Biochemist: The target is a NIPSNAP domain-containing protein from Acinetobacter.

Target sequence: MIYELRHYKFTPENWSKYLKLFNDKCLPIRLDNYGILKGKWNIEQDGYIHFYHLWQYESLEHRHLLRQELAKIQSWQEDFIQYAAPLIHEQDLKVLNLTDRNNNFNFQRNLNIYEIDCKVSTLKNVINSVAENNKDNIQLNIVEFPNPNEIILFSESQKNIENLNIKNIKHTTLKMI

Starting minibinder: MNFDPKLPEGASLAEVLKLYREEYIEASLKAIAEDPELTPEEKEDAAERLRRGQRIAQALIEAADRARKQ

Co-folded model of the target and the binder:
């Protein structure tokens, strides 16, 4: 089981248009048949709207097959992608693998994301430290792509995260939408 | 030689895919292999995770190329 965290950046004008297309076209076409949407959030920063949405798949191979099938749907291309894709100012994608340090996190709420960039070879140390010091209402993930030295923490509340092996940490508080 | 490969902070998907096409993977595997602080098991695990990332990047590149041709 894997997760795909997508992060899109919009001007406020383009965000309004994109959100309507996402709700009216993307979600009805996909339902739960082309990955399971775990949650969607946004935040306004630096004059842009940042849209985060998290998808669950059985595996990378299954994700590939499902996205190939999705691409064959005529309404996906003609009613959604054609209009929605040009509205995106910037996009990022992270493929996540779940650690064994989770407790059935509920994504249907406001979200704290910590993007934790670690020194090479230190992931186990950082994972153990973070998990031992933050036991409640978290999901702790390893990034498989693009940065194999990154850990993503999802949490309900703000957390204190300190470890000498952390090179950089970015905390974002997101509003559920 | 110790090598600590670094992805640019805030890099876009296109920039990350370009780095994966270039010598980044080879340099990263060398840095893992030469790290005196890693056990043989940790080296193998780190290298496999990096190669999985390479396979993901290649799949994304191929998908983007198909979309461009359509």

Structural biologist: Every structure and outcome here comes from a computational prediction, with no assay behind it.

Biochemist: The first variant combines Y20F and D35E. Binder Tyr20, in helix 1, rests on target Phe145 and hydrogen-bonds to the Pro146 backbone, while loop residue Asp35 has no consistent contact. What happens?

Structural biologist: Predicted binding is reduced, and the binder cannot be placed reliably. Phenylalanine lacks the hydrogen-bonding hydroxyl, but the paired mutations leave the cause open.

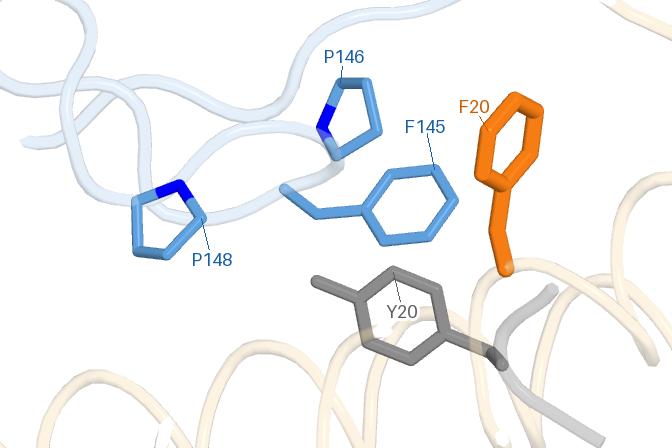
Y20F overlaid on the earlier pose by target Phe145, Pro146 and Pro148, with the old side chain gray, the new orange and target residues blue. Each close-up shows one of several predicted models, with close polar atoms joined by dashes; some don't hold up in repeat predictions, and the text doesn't count them.

Biochemist: What about L13N, Y24F, L38Q and R52Q? Binder Arg52, in helix 3, forms a salt bridge with target Glu144. Leu13 grazes target Gln91, Asp92 and Phe145, Tyr24 grazes Pro148, and Leu38 grazes Ser121.

Structural biologist: This is a poorer predicted binder, with an uncertain pose. Losing the charge pair or making two leucines polar could each contribute.

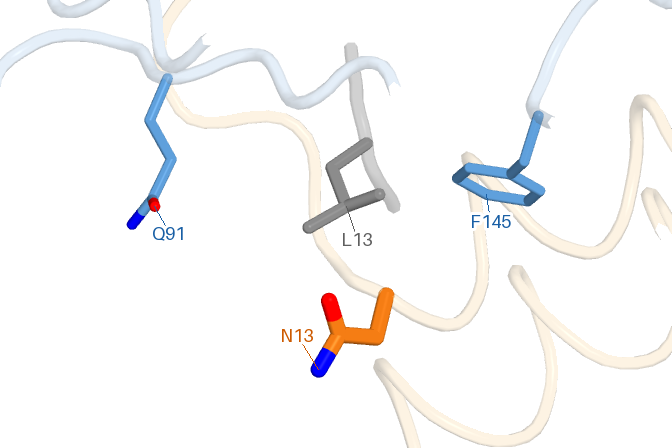
L13N overlaid on the earlier pose, with target Gln91 and Phe145.

Biochemist: And L60D alone? Binder Leu60, in helix 3, sits against target Leu93 and Phe145.

Structural biologist: It is expected to reduce affinity, and no dependable pose emerges. A charged group probably cannot shed its water cheaply against that hydrophobic patch.

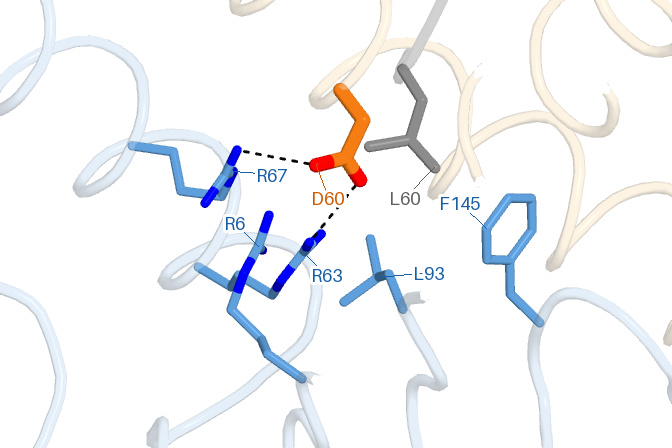
L60D with target Arg6, Arg63, Arg67, Leu93 and Phe145.

Biochemist: Take A11G, Y24F, L38M and R52K. Binder Ala11, Tyr24 and Leu38 only brush target Asp92, Pro148 and Ser121, respectively, and Arg52 pairs with Glu144.

Structural biologist: The variant is inferior by the score, its placement unresolved. Lysine retains the charge, so either arginine's shape matters or the other mutations are responsible.

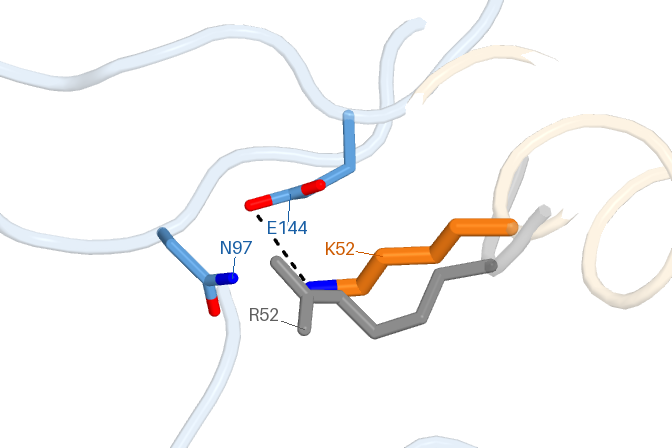
R52K with target Asn97 and Glu144.

Biochemist: Suppose D35Y and R52Y put tyrosines at the binder's non-contacting Asp35 and at Arg52, the partner of target Glu144.

Structural biologist: That is predicted to bind worse, again without a trustworthy pose. All three variants replacing Arg52 fall behind, suggesting it matters, although none changes it alone.

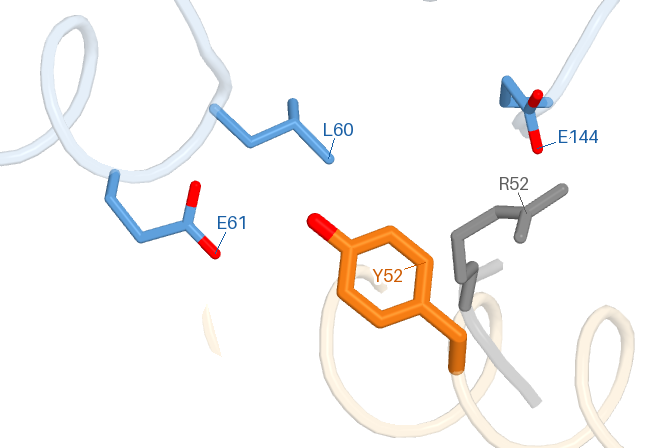
R52Y overlaid on the earlier pose, with target Leu60, Glu61 and Glu144.

Biochemist: How about V16S with A63E? Binder Val16, in helix 1, lies against target Phe145 and Pro146. Ala63, in helix 3, has no regular partner.

Structural biologist: Predicted binding is greatly improved, and this becomes the baseline. Ser16 keeps the Pro146 contact, while Glu63 forms salt bridges with target Arg63 and Arg67. Complementing those positive charges is a plausible reason, though this variant cannot apportion credit.

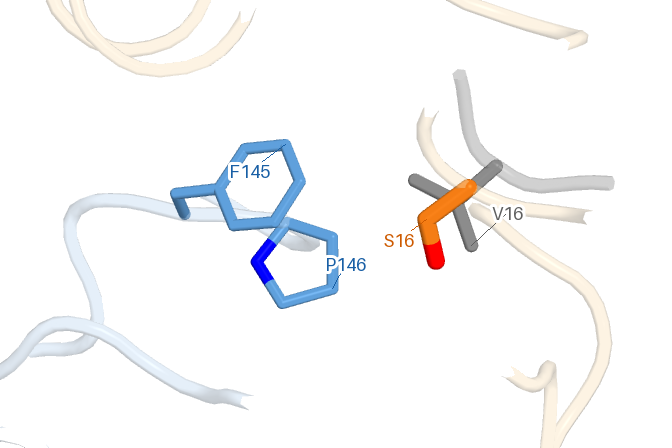
V16S with target Phe145 and Pro146.

Biochemist: Then G53A, where the binder's helix 3 glycine just brushes target Glu144 and Phe145?

Structural biologist: It is a better predicted binder and is carried forward. Alanine touches the same residues just as lightly, so contacts don't explain the gain. It may stabilize the helix, which glycine tends to loosen.

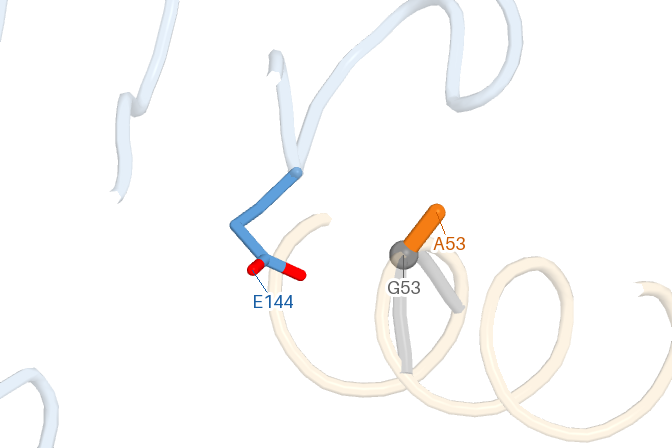
G53A beside target Glu144.

Biochemist: Consider S16F, E42Q, A53I and Q70Y. Binder Ser16 touches target Pro146, Glu42 makes a backbone hydrogen bond with Ser121, Ala53 skims Glu144 and Phe145, and Gln70 hydrogen-bonds to Gln77.

Structural biologist: Together they are expected to reduce affinity. Phe16 stays on target Pro146, Ile53 reaches Pro148 and Tyr70 rests on Gln77, but Gln42 disengages. Binder Phe3 and Asp4 gain contacts, while Leu7, Ser12 and Ala57 lose theirs with target Pro146, Glu90 and Phe145. The added bulk may disturb the fit.

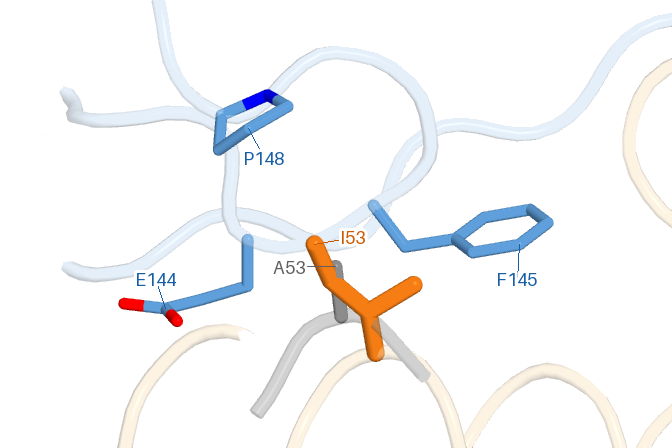
A53I with target Glu144, Phe145 and Pro148.

Biochemist: What do P5E and E63A do? Binder Pro5, in the opening loop, grazes target Asn149, and Glu63 bridges to Arg63 and Arg67.

Structural biologist: Predicted binding is reduced. Neither new residue holds a contact, and binder Leu13 stops packing against target Gln91. I suspect the missing salt bridges, though Glu5 could contribute.

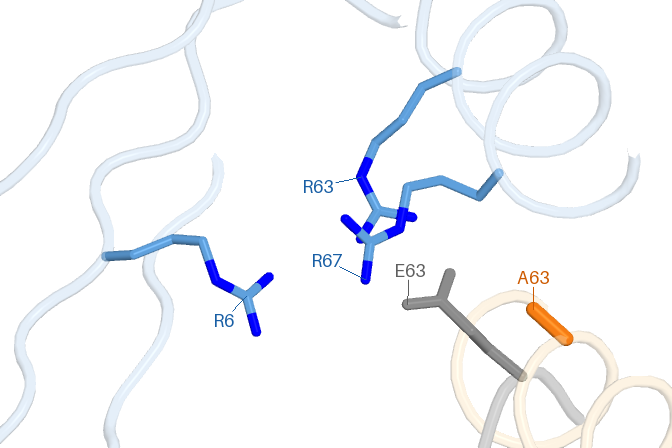
E63A with target Arg6, Arg63 and Arg67.

Biochemist: And L60R, replacing the binder leucine that meets target Leu93 and Phe145?

Structural biologist: It is predicted to bind far worse, with no reliable placement. Either charge is unfavorable here as a single mutation, suggesting this patch needs a nonpolar partner.

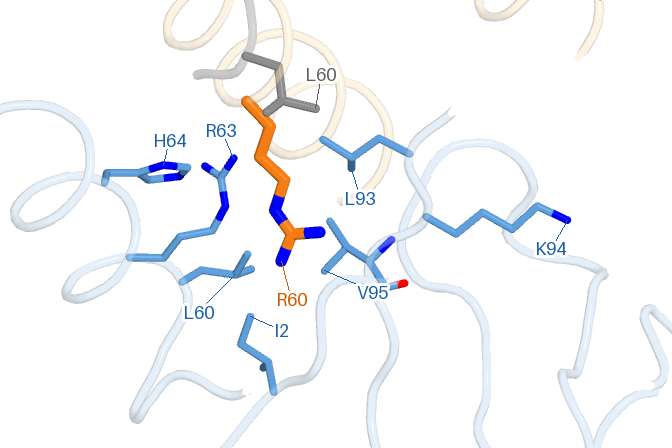
L60R overlaid on the earlier pose, with target Leu60, Arg63, His64, Leu93 and Val95 among the residues drawn.

Biochemist: Now S12G, A46V, A53L and A57P. Binder Ser12 contacts target Glu90. In helix 3, Ala46 skims target Val120 and Ser121, Ala53 skims Glu144 and Phe145, and Ala57 lies on Phe145.

Structural biologist: This is a much poorer predicted binder. The pose shifts, Gly12 loses contact, and Val46, Leu53 and Pro57 meet target Ser121, Pro148 and Leu60, respectively. Binder Leu13 moves onto target Pro146 and Asn147, giving up its backbone hydrogen bond with Gln91. Proline may distort the helix, and leucine may crowd position 53, but neither is isolated.

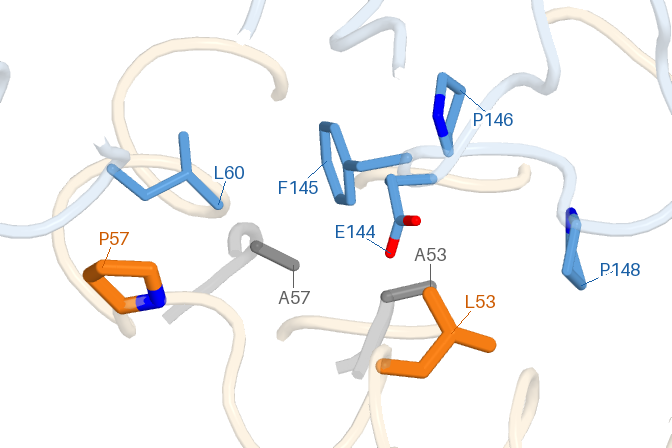
A53L and A57P with target Leu60, Glu144, Phe145, Pro146 and Pro148.

Biochemist: What of D4E? Binder Asp4, in the opening loop, has a salt bridge with target Lys167.

Structural biologist: Predicted binding is essentially unchanged, so Asp4 stays. Glu4 finds no lasting partner, implying that this bridge contributes little.

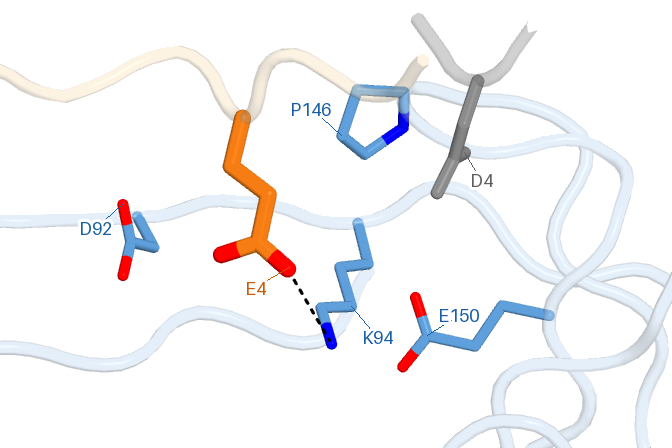
D4E with the old binder overlaid on the new pose, near target Asp92, Lys94, Pro146 and Glu150.

Biochemist: And E63A by itself, at the binder glutamate paired with target Arg63 and Arg67?

Structural biologist: It is inferior by the score. Ala63 merely grazes target His64, and binder Ser12 and Ser16 lose their contacts with Glu90 and Pro146. This isolates the glutamate's contribution, and its salt bridges probably help seat the whole binder.

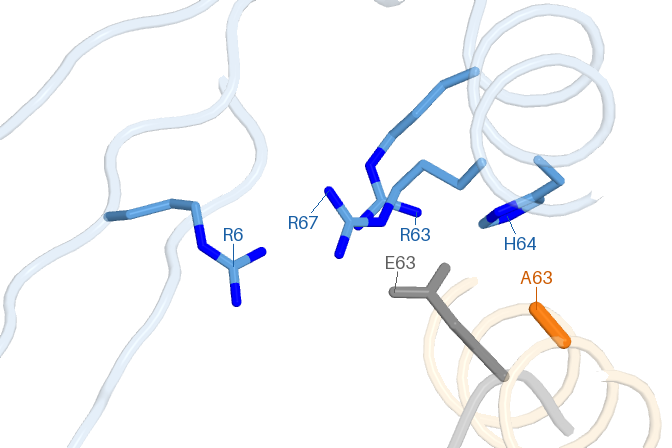
E63A with target Arg6, Arg63, His64 and Arg67.

Biochemist: Next come P5S, Y20M, S28R and A59L. Binder Pro5 brushes target Asn149, and Tyr20 covers Phe145 and Pro146, hydrogen-bonding to the latter's backbone. Ser28, in helix 2, has no steady partner, and Ala59, in helix 3, touches target His64.

Structural biologist: The set is expected to enhance affinity and becomes the baseline. Met20 keeps both packing contacts, so tyrosine's hydrogen bond is dispensable here. Leu59 spans target Leu60 and His64, while Ser5 and Arg28 graze Lys167 and Pro148. Binder Ser12 and Leu13 gain backbone hydrogen bonds with target Asp92, Glu63 hydrogen-bonds to His64, and Asp4 loses its bridge. Fuller packing may help, but no single mutation can take the credit.

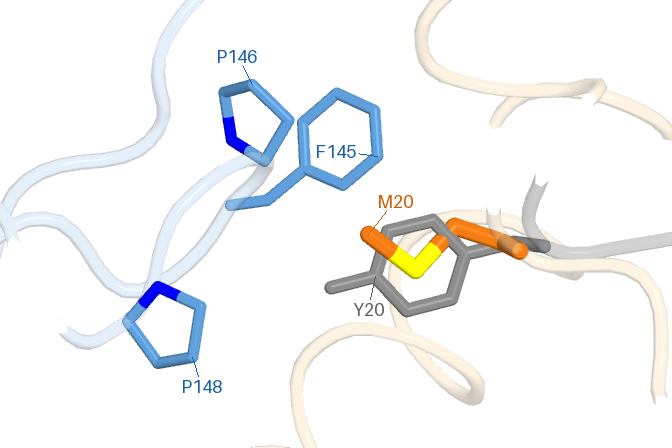
Y20M with target Phe145, Pro146 and Pro148.

Biochemist: How does Q70M fare? The binder's terminal Gln70 now lies against target Ala71 and Lys72.

Structural biologist: It is about level by the score and is not kept. Methionine touches the same pair, while binder Ser16 gains target Phe145 and Ser12 loses its bond to Asp92. This edge position seems tolerant.

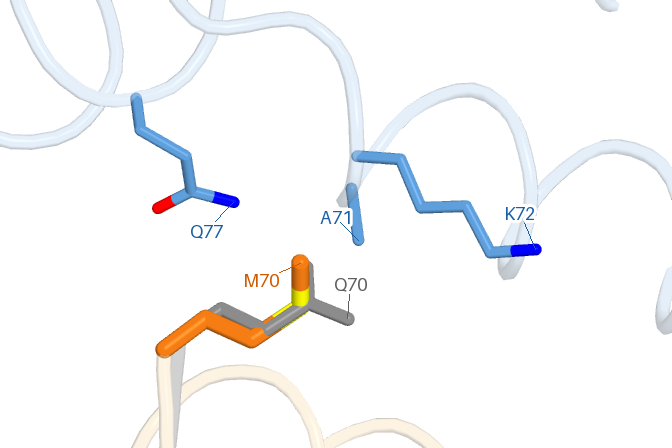
Q70M with target Ala71, Lys72 and Gln77.

Biochemist: And E62Q, where binder Glu62 in helix 3 only skims target His64?

Structural biologist: Predicted binding hardly changes, and the baseline stands. Gln62 makes the same light contact, although binder Glu9 and Ser12 lose hydrogen bonds with target Asn168 and Asp92. The charge appears unimportant.

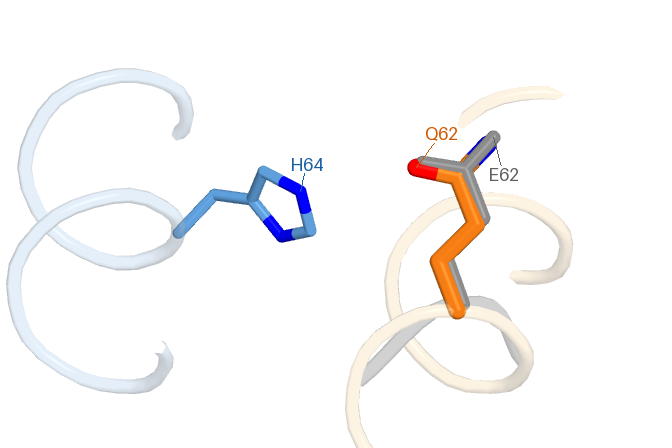
E62Q beside target His64.

Biochemist: Which design is best overall?

Structural biologist: The one carrying P5S, V16S, Y20M, S28R, G53A, A59L and A63E. It is a far better predicted binder than the start, and its interface is modelled with confidence.

Final sequence: MNFDSKLPEGASLAESLKLMREEYIEARLKAIAEDPELTPEEKEDAAERLRRAQRIAQLLIEEADRARKQ

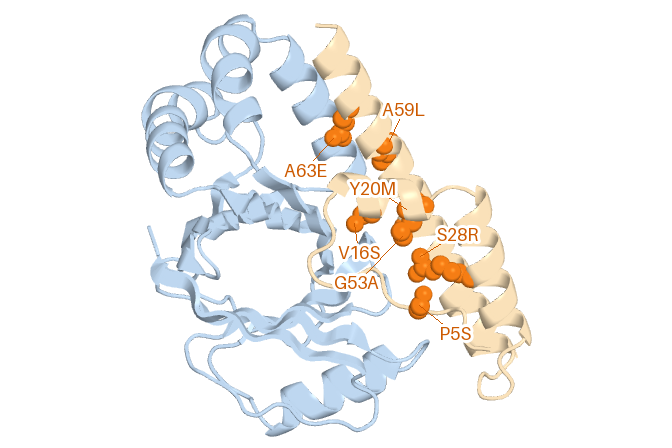
The final complex, with the target pale blue, the binder pale orange and side chains differing from the start as orange spheres.

Biochemist: So what does this target want from a binder?

Structural biologist: The predictions favor a hydrophobic center around target Phe145 and Leu93. Binder Leu60 has the clearest support, joined by Leu13, Leu17, Met20, Ile56 and Ala57, with Leu59 extending the packing to target Leu60 and His64.

Around that center, they favor an acid at binder position 63 facing the target's arginines and, less certainly, Arg52 opposite target Glu144. Backbone hydrogen bonds link the start of helix 1 to target Gln91 and Asp92. Alanine suits position 53, while binder positions 4, 62 and 70 tolerate the replacements tried.

The predictions argue against a charge at binder position 60 or removing the acid at 63. Bulky residues at 53 and proline at 57 also look risky, although that evidence comes only from combined mutations.